# A minibinder against a DUF4258 protein, mutation by mutation

The starting design was an 88-residue helical minibinder set against the strands and loops of a DUF4258 domain-containing protein from Pseudomonadota. All structures and binding outcomes here were computed, and none came from an assay.

Target: MDRGFRKVRRDLINALQSGNYLHAARGSIEVKNLLATGEVSAGQLIEVIGACKGTDHHCSAHHSVPDLAVHVLKKAGWYIKFYFIEPETWFISVHR

Starting binder: SMLEILRKIASLLRRPGDREALQEAFRIFMEARKENPDIQEIFLEMFKKYAGYSDESIRILRRLLKKNPGTLELEDFEEELEEELESQ

Predicted structure:
């Protein structure tokens, strides 16, 4: 099984390091994406993500694209929600 | 699957200077949208990034998609953009 958390973490870090990411449209504006606003850097986010373990990770189906996995990482007060459509990582939420 | 369709659209949109691929991606999007209208915003972000359109151009496309739920072609969008520029 090579779709586990460690692959997700590696792919997410690679996306942040390479700049291969986009920001998904959000339905509610009360949820913020601090990466998109520049309030948090990719480097800062990589540090948070690197500290995550599998117990910090949750996965569910995208509401409108059922075979698209939506990932959530919760660590040290951070909430990071994202999905993958190659070659891009799509950030939905990045906040504390 | 819808994810495979989105991956196909992304792969076509990433072909630099390939007008046939751009037209095909748009056509595939319009067909997929009939089944799942919620993919529109995913498509628009890909389209903006890879085809190089401004936020204003995407706003115009969003308006056209609202008016033309099943029949819009890339050329219709391009004509609308030209008309908007001429009226400014």
């Amino acid at each position: 099984m090579d779709r586990g958390f460690r692959k997700v973490r590696r792919d997410l870090i690679n996306a942040l390091q390479s700049g291969n990411y986009l920001h998904a449209a959000r339905g509610s504006i009360e949820v913020k994406n601090l990466l998109a606003t520049g309030e948090v850097s990719a480097g800062q986010l990589i540090e948070v993500i690197g500290a995550c373990k599998g117990t910090d990770h949750h996965c569910s189906a995208h509401h409108s694209v059922p075979d698209l996995a939506v990932h959530v990482l919760k660590k040290a007060g951070w909430y990071i929600k994202f999905y993958f459509i190659e070659p891009e990582t799509w950030f939905i939420s990045v906040h504390r | 699957s819808m994810l495979e369709i989105l991956r196909k659209i992304a792969s076509l949109l990433r072909r630099p200077g390939d007008r046939e691929a751009l037209q095909e991606a748009f056509r595939i999007f319009m067909e997929a949208r009939k089944e799942n209208p919620d993919i529109q915003e995913i498509f628009l972000e890909m389209f903006k990034k890879y085809a190089g359109y401004s936020d204003e151009s995407i706003r115009i496309l969003r308006r056209l998609l609202k008016k033309n739920p099943g029949t819009l072609e890339l050329e219709d969008f391009e004509e609308e953009l030209e008309e908007e520029l001429e009226s400014q």

At the binder's N-terminus, Ser1 hydrogen-bonded to target Asp67. Helix 1 laid Met2, Leu3 and Leu6 along the target loop bearing Val65, Asp67 and Leu68, while its Arg14 reached target Pro87. Binder Asn36 bonded to the backbone of target Ser64, and helix 3 ran across the target's strand residues Leu22, Ile85, Glu88 and Trp90.

Each design was made from, and compared with, the best one so far, called the template.

## 1. E45A, K49L, Y50E

In helix 3, Glu45 had rested on target Trp90 and Lys49 on target Leu22, while Tyr50 hydrogen-bonded to target Glu88. The variant was predicted to bind less tightly than the template. It could not be placed reliably on the target. Glu50 may have repelled target Glu88, though no mutation was tested alone.

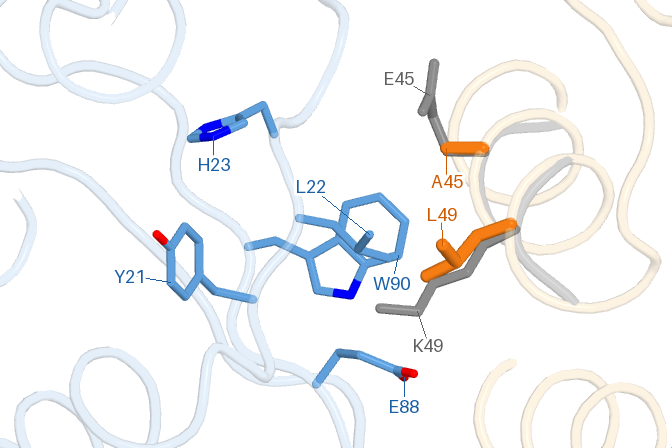
Binder K49L and E45A near target Leu22, Glu88 and Trp90, with old side chains gray, new ones orange and target residues blue. The close-ups each come from a single predicted structure, whose polar contacts are dashed; the discussion ignores those that don't recur across predictions.

## 2. D38G, E45S, K49G

Binder Asp38, Glu45 and Lys49 had touched target Ser64, Trp90 and Leu22, respectively. With all three shortened, the target was predicted to be engaged better, and this design became the template.

Ser45 sat against target Ala24 and Trp90 and hydrogen-bonded to the backbone of target Ala25, while the glycines made only glancing contact. Binder Tyr50 gained target Leu22 and Trp90, binder Ile42 traded target Trp90 for His62, and binder Leu6 and Met46 lost target Ile85. Together, the smaller residues probably let helix 3 settle differently.

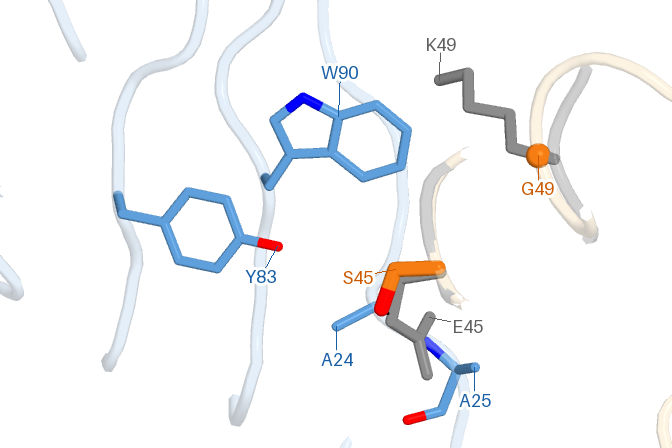
Binder E45S and K49G by target Ala24, Ala25 and Trp90, with the old binder laid onto the new pose.

## 3. I42S

Binder Ile42 had leaned on target His62. With serine there, predicted binding fell sharply. No dependable pose emerged, suggesting that a small polar side chain could not replace this hydrophobic support.

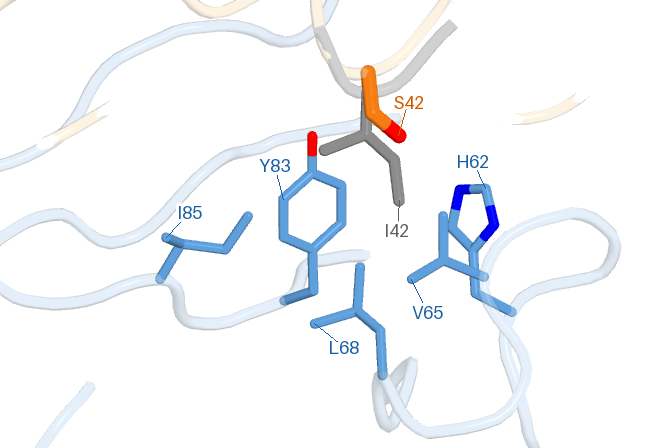
Binder I42S among target His62, Val65, Leu68 and Tyr83.

## 4. I42V, S45Q, G49P

Ile42 had met target His62, Ser45 had bonded to the target's Ala25 backbone, and Gly49 had grazed target Leu22. The combination was a large predicted loss for binding.

Val42 touched target His62, Val65 and Leu68, Gln45 bonded to target Tyr83 instead of Ala25, and Pro49 met target Trp90. Binder Asn36 lost its bond to target Ser64. Proline, lacking a backbone NH, may have distorted helix 3 despite the added contacts.

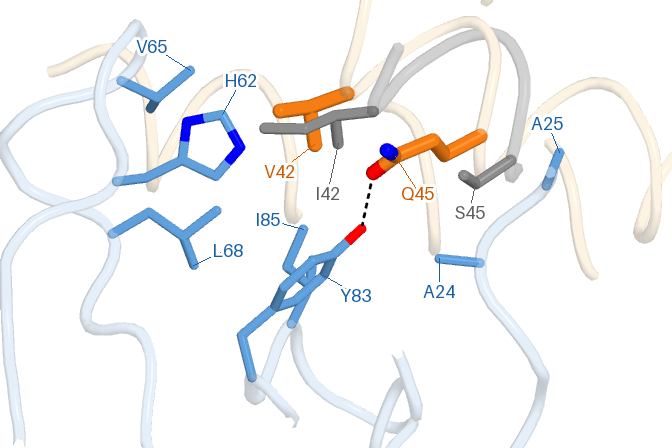
Binder S45Q and I42V near target Ala24, Ala25, His62 and Tyr83.

## 5. M46W

Binder Met46 had lain against target Trp90. The tryptophan variant was modelled to engage the target less strongly than the template did. Trp46 kept that contact, reached target Ile85 and hydrogen-bonded to target Tyr83. These gains did not explain the result; perhaps the double ring was too bulky.

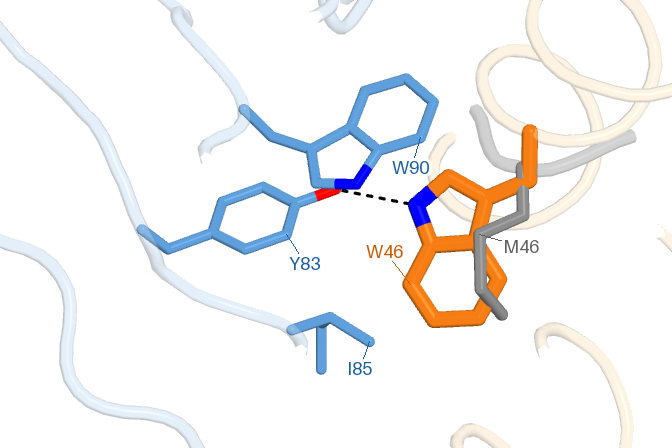
Binder M46W beside target Tyr83, Ile85 and Trp90.

## 6. L3E, L6V, Y50D

Leu3 had touched target Asp67, Leu6 target Val65, and Tyr50 target Leu22, Glu88 and Trp90. The prediction was a severe impairment. The binder found no convincing placement, plausibly because two new carboxylates faced acidic target residues while hydrophobic surface was removed.

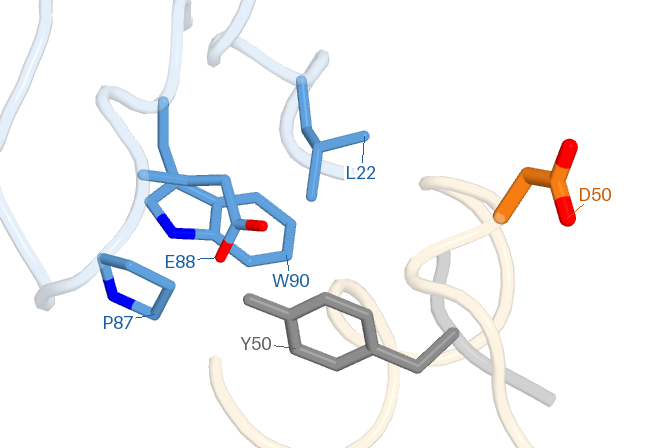
Binder Y50D near target Leu22, Glu88 and Trp90.

## 7. E79K

Glu79, in binder helix 5, had no lasting target contact. The lysine variant was expected to bind more tightly than the template, and it was carried forward. Lys79 had no steady partner either, so contacts offered no explanation. The charge reversal might have improved long-range electrostatics or the binder's own fold.

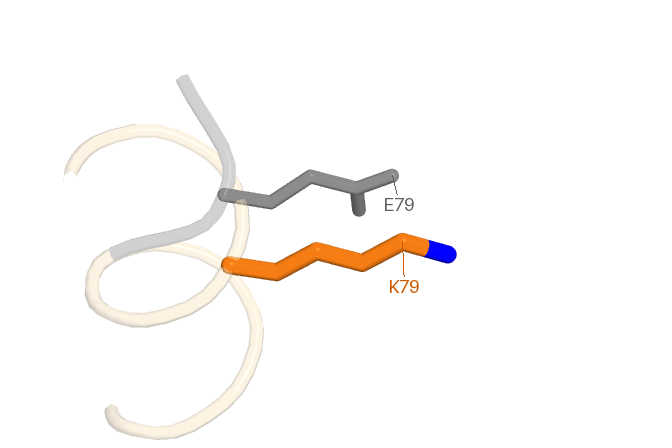
Binder E79K, with no target residue close enough to draw.

## 8. L3E, N36L, S45L

Leu3 had covered target Asp67 and Leu68, while Asn36 and Ser45 bonded to the target backbone at Ser64 and Ala25. With these mutations in place, predicted engagement was far worse. The pose was uncertain. Leucine side chains cannot make either hydrogen bond, and Glu3 may also have repelled target Asp67.

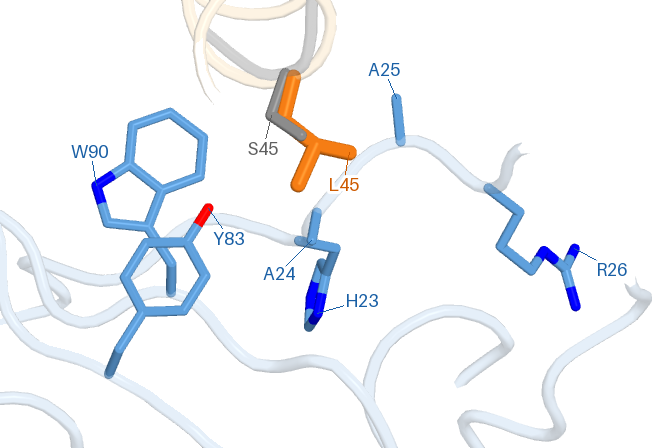
Binder S45L near target Ala24, Ala25 and Trp90, with the variant laid onto the earlier design's pose.

## 9. S1T, L3F, N36M

Ser1 and Asn36 had hydrogen-bonded to target Asp67 and Ser64, with Leu3 against the same loop. Computed binding went down steeply. Thr1 only brushed target Asp67, and Met36 lay on target Val65 and Pro66. Phe3 kept leucine's partners and bonded through its backbone to target Asp67, apparently too little to offset the lost bonds.

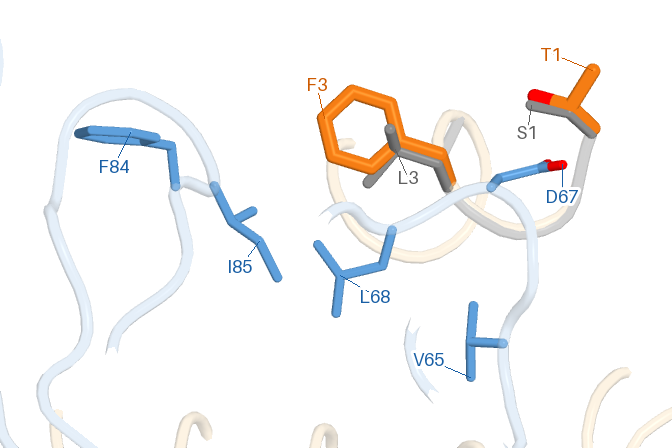
Binder L3F and S1T by target Val65, Asp67 and Leu68.

## 10. L3F, R7E, S45E

Leu3 had rested on target Asp67 and Leu68, Arg7 had skimmed target Ile85, and Ser45 had met target Ala24, Ala25 and Trp90. This set was a heavy loss for predicted binding.

Phe3 sat as in design 9. Glu45 kept the bond to target Ala25 but lost target Trp90, and binder Arg62 lost a bond to the target's Arg26 backbone. Glu7 approached target Glu86, so repulsion may have contributed.

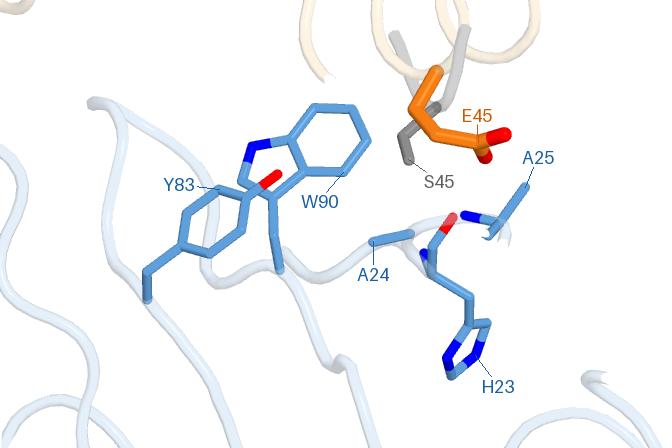
Binder S45E beside target Ala24, Ala25 and Trp90.

## 11. M2F, L3F, I42V

Met2 had contacted target Val65, Leu3 target Asp67 and Leu68, and Ile42 target His62. In the prediction, the variant engaged the target less strongly than the template. Phe2 scarcely reached target Val65, Phe3 again added its backbone bond, and Val42 touched target His62 and Tyr83. Rigid rings may have suited the target loop less well than aliphatic chains.

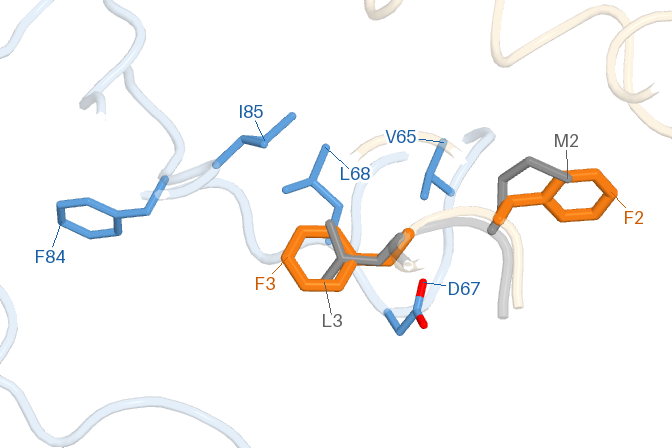
Binder L3F and M2F near target Val65, Asp67 and Leu68.

## 12. K8R

Lys8, in binder helix 1, had no stable contact with the target. The computed outcome was a probable wash, and the template stayed. Arg8 made no such contact either, although binder Arg62 picked up target Gly27. Keeping the charge outside the interface presumably changed little.

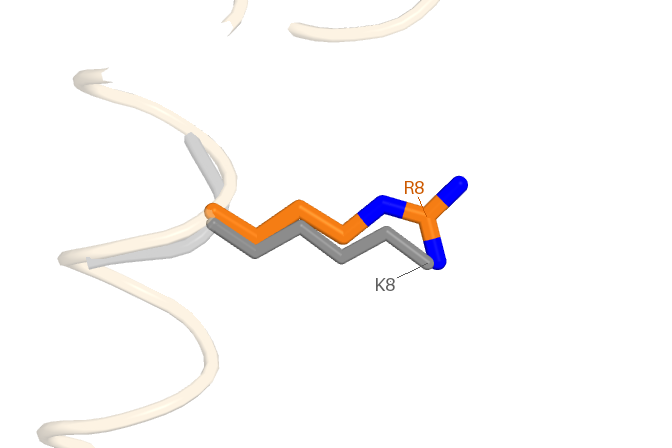
Binder K8R, with no target residue in drawing range.

## 13. L3F, N36Y, Y50F

Leu3 had lain on target Asp67 and Leu68, while Asn36 and Tyr50 hydrogen-bonded to target Ser64 and Glu88. The variant was predicted to bind far less tightly.

Phe3 and Phe50 preserved the packing, but Phe50 lacked the hydroxyl for target Glu88, and Tyr36 had no steady partner. Binder Ser1 and Leu6 also let go of the target loop. The lost hydrogen bonds probably outweighed extra packing by binder Ile42.

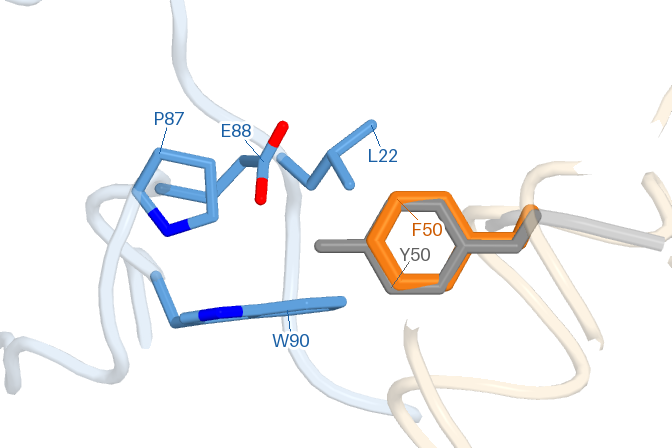
Binder Y50F against target Leu22, Glu88 and Trp90.

## 14. D76E

Asp76, in binder helix 5, had made no persistent target contact. With glutamate in place, the target was predicted to be engaged about as well, and the mutation was not kept. Glu76 also stayed off the interface, where an extra methylene probably mattered little.

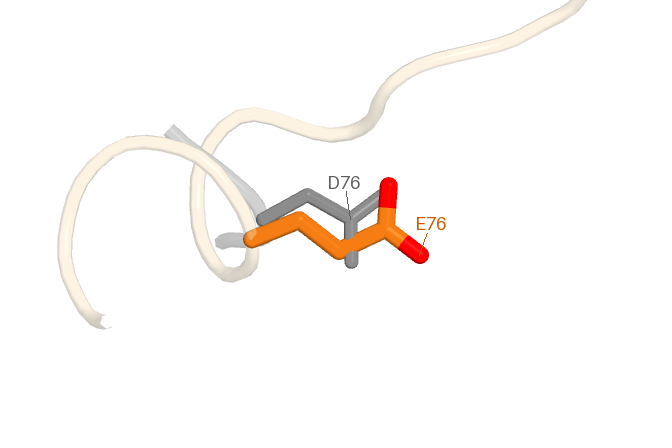
Binder D76E, with no target residue near enough to show.

## 15. G38A

Gly38, early in binder helix 3, had lightly touched target His62 and Ser64. With one methyl group added, modelled binding dropped sharply. Ala38 grazed only target Ser64, and binder Arg14 lost a salt bridge to target Glu88. Glycine may have allowed a close approach or backbone shape that alanine could not, though the contacts did not establish this.

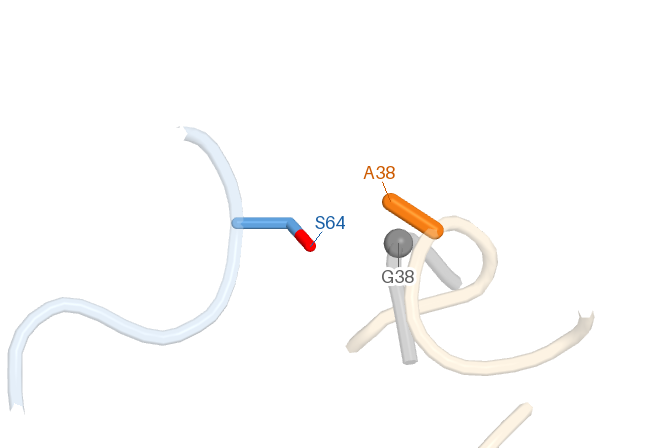
Binder G38A next to target Ser64.

## 16. R14E, I39T, S45Q

Arg14 had touched target Pro87 and paired with target Glu88, Ile39 had skimmed target Ser64 and Val65, and Ser45 had met target Ala24, Ala25 and Trp90. The mutations were a large computed loss for binding.

Glu14 put like charge beside target Glu88, which also lost its bond to binder Tyr50. Gln45 added a bond to target Tyr83 but left target Trp90. Repulsion was a plausible cause, though not an isolated one.

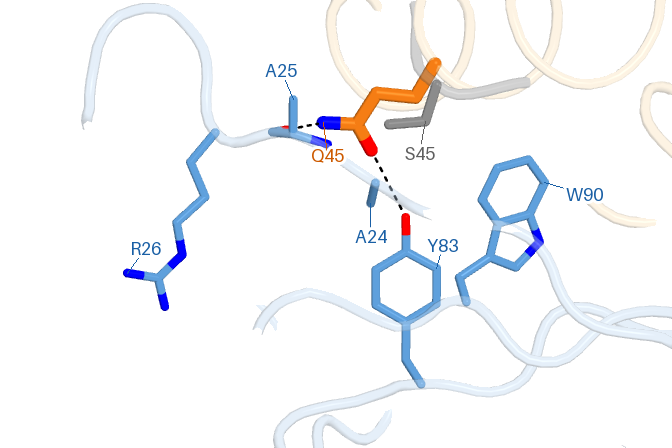
Binder S45Q among target Ala24, Ala25, Tyr83 and Trp90.

## 17. T71G

Thr71 lay in a binder loop without steady target contact. The glycine variant was predicted to engage the target about as strongly as the template, which was retained. Gly71 likewise had no partner, suggesting that this side chain contributed little.

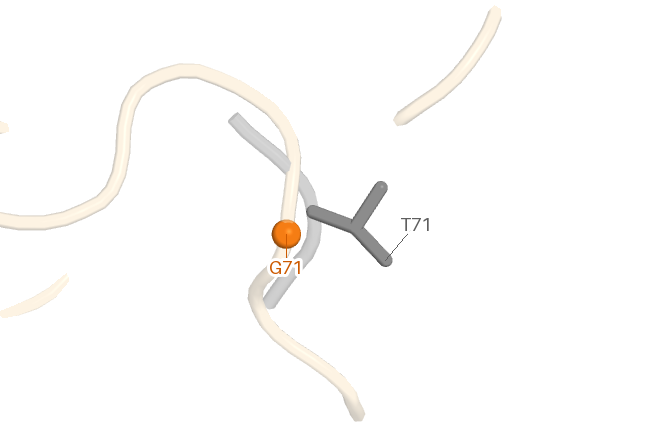
Binder T71G, too far from the target for any of its residues to appear.

## 18. S1Q, I39L, E41Q

Ser1 had bonded to target Asp67, Ile39 had brushed target Ser64 and Val65, and Glu41 had skirted target Ala25 to Gly27. The prediction pointed to an impairment. Gln41 gained a bond to the target's Ala25 backbone, and Leu39 changed little. However, Gln1 lost serine's bond and binder Met2 left target Val65, so a loosened N-terminus may have been responsible.

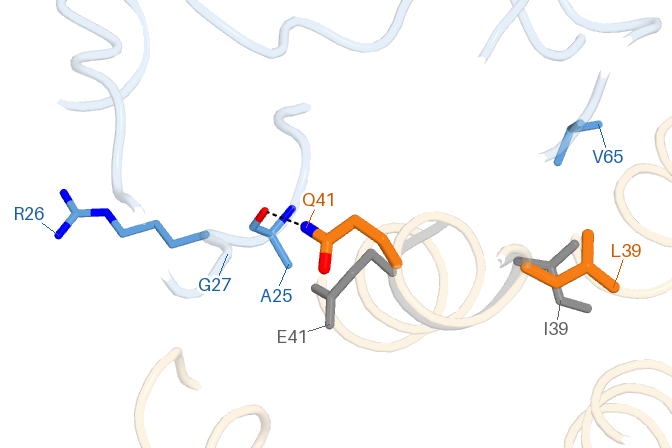
Binder E41Q and I39L near target Ala25, Arg26, Gly27 and Val65.

## 19. M46F, A51L, E83A

Met46 had rested on target Trp90, while binder Ala51 (helix 3) and Glu83 (helix 5) had no regular target contact. The variant was predicted to bind more tightly, and it became the template.

Phe46 spanned target Ile85 and Trp90, while Leu51 and Ala83 stayed off the interface. Binder Lys48 gained target Ala25, and binder Arg62 exchanged its bond to target Arg26 for contact with Gly27. A single ring may have fitted this hydrophobic patch better than tryptophan had, but the other two mutations could share the credit.

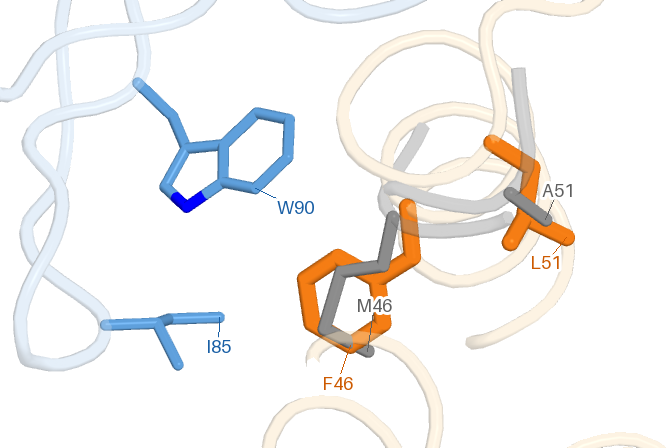
Binder M46F and A51L, with target Ile85 and Trp90.

## The final design

Design 19 was the best overall and was predicted to bind far better than the start. It carried D38G, E45S, M46F, K49G, A51L, E79K and E83A.

Final binder: SMLEILRKIASLLRRPGDREALQEAFRIFMEARKENPGIQEIFLSFFKGYLGYSDESIRILRRLLKKNPGTLELEDFEKELEAELESQ

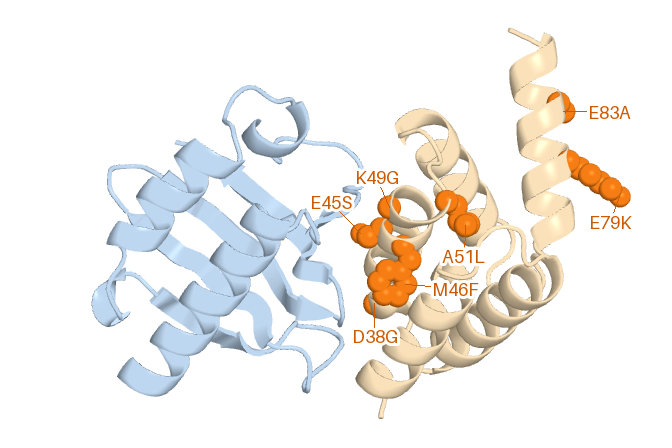
The final complex, with the target pale blue, the binder pale orange and side chains that differ from the start as orange spheres.

## What this target wants

Along binder helix 3, the predictions favored small residues interspersed with hydrophobic ones. Gly38 and Ile42 had the clearest support, since a single mutation at either was very costly. Evidence from combined mutations favored Ser45 for the target's Ala25 backbone, Phe46 for target Ile85 and Trp90, and glycine at 49. It also favored Tyr50, with its ring on target Leu22 and Trp90 and its hydroxyl available to target Glu88.

At the target loop from Ser64 to Leu68, the predictions favored hydrogen bonds from binder Ser1 and Asn36 and aliphatic packing from binder Met2, Leu3 and Leu6. Away from the interface, they preferred lysine to glutamate at binder position 79.

They disfavored tryptophan at binder position 46. In combinations only, they also disfavored acidic residues at 3, 7, 14 or 50 near the target's carboxylates, phenylalanine at 3, long side chains at 45 and proline at 49. Added contacts were a poor guide to predicted binding, which often fell when they came at the expense of existing hydrogen bonds.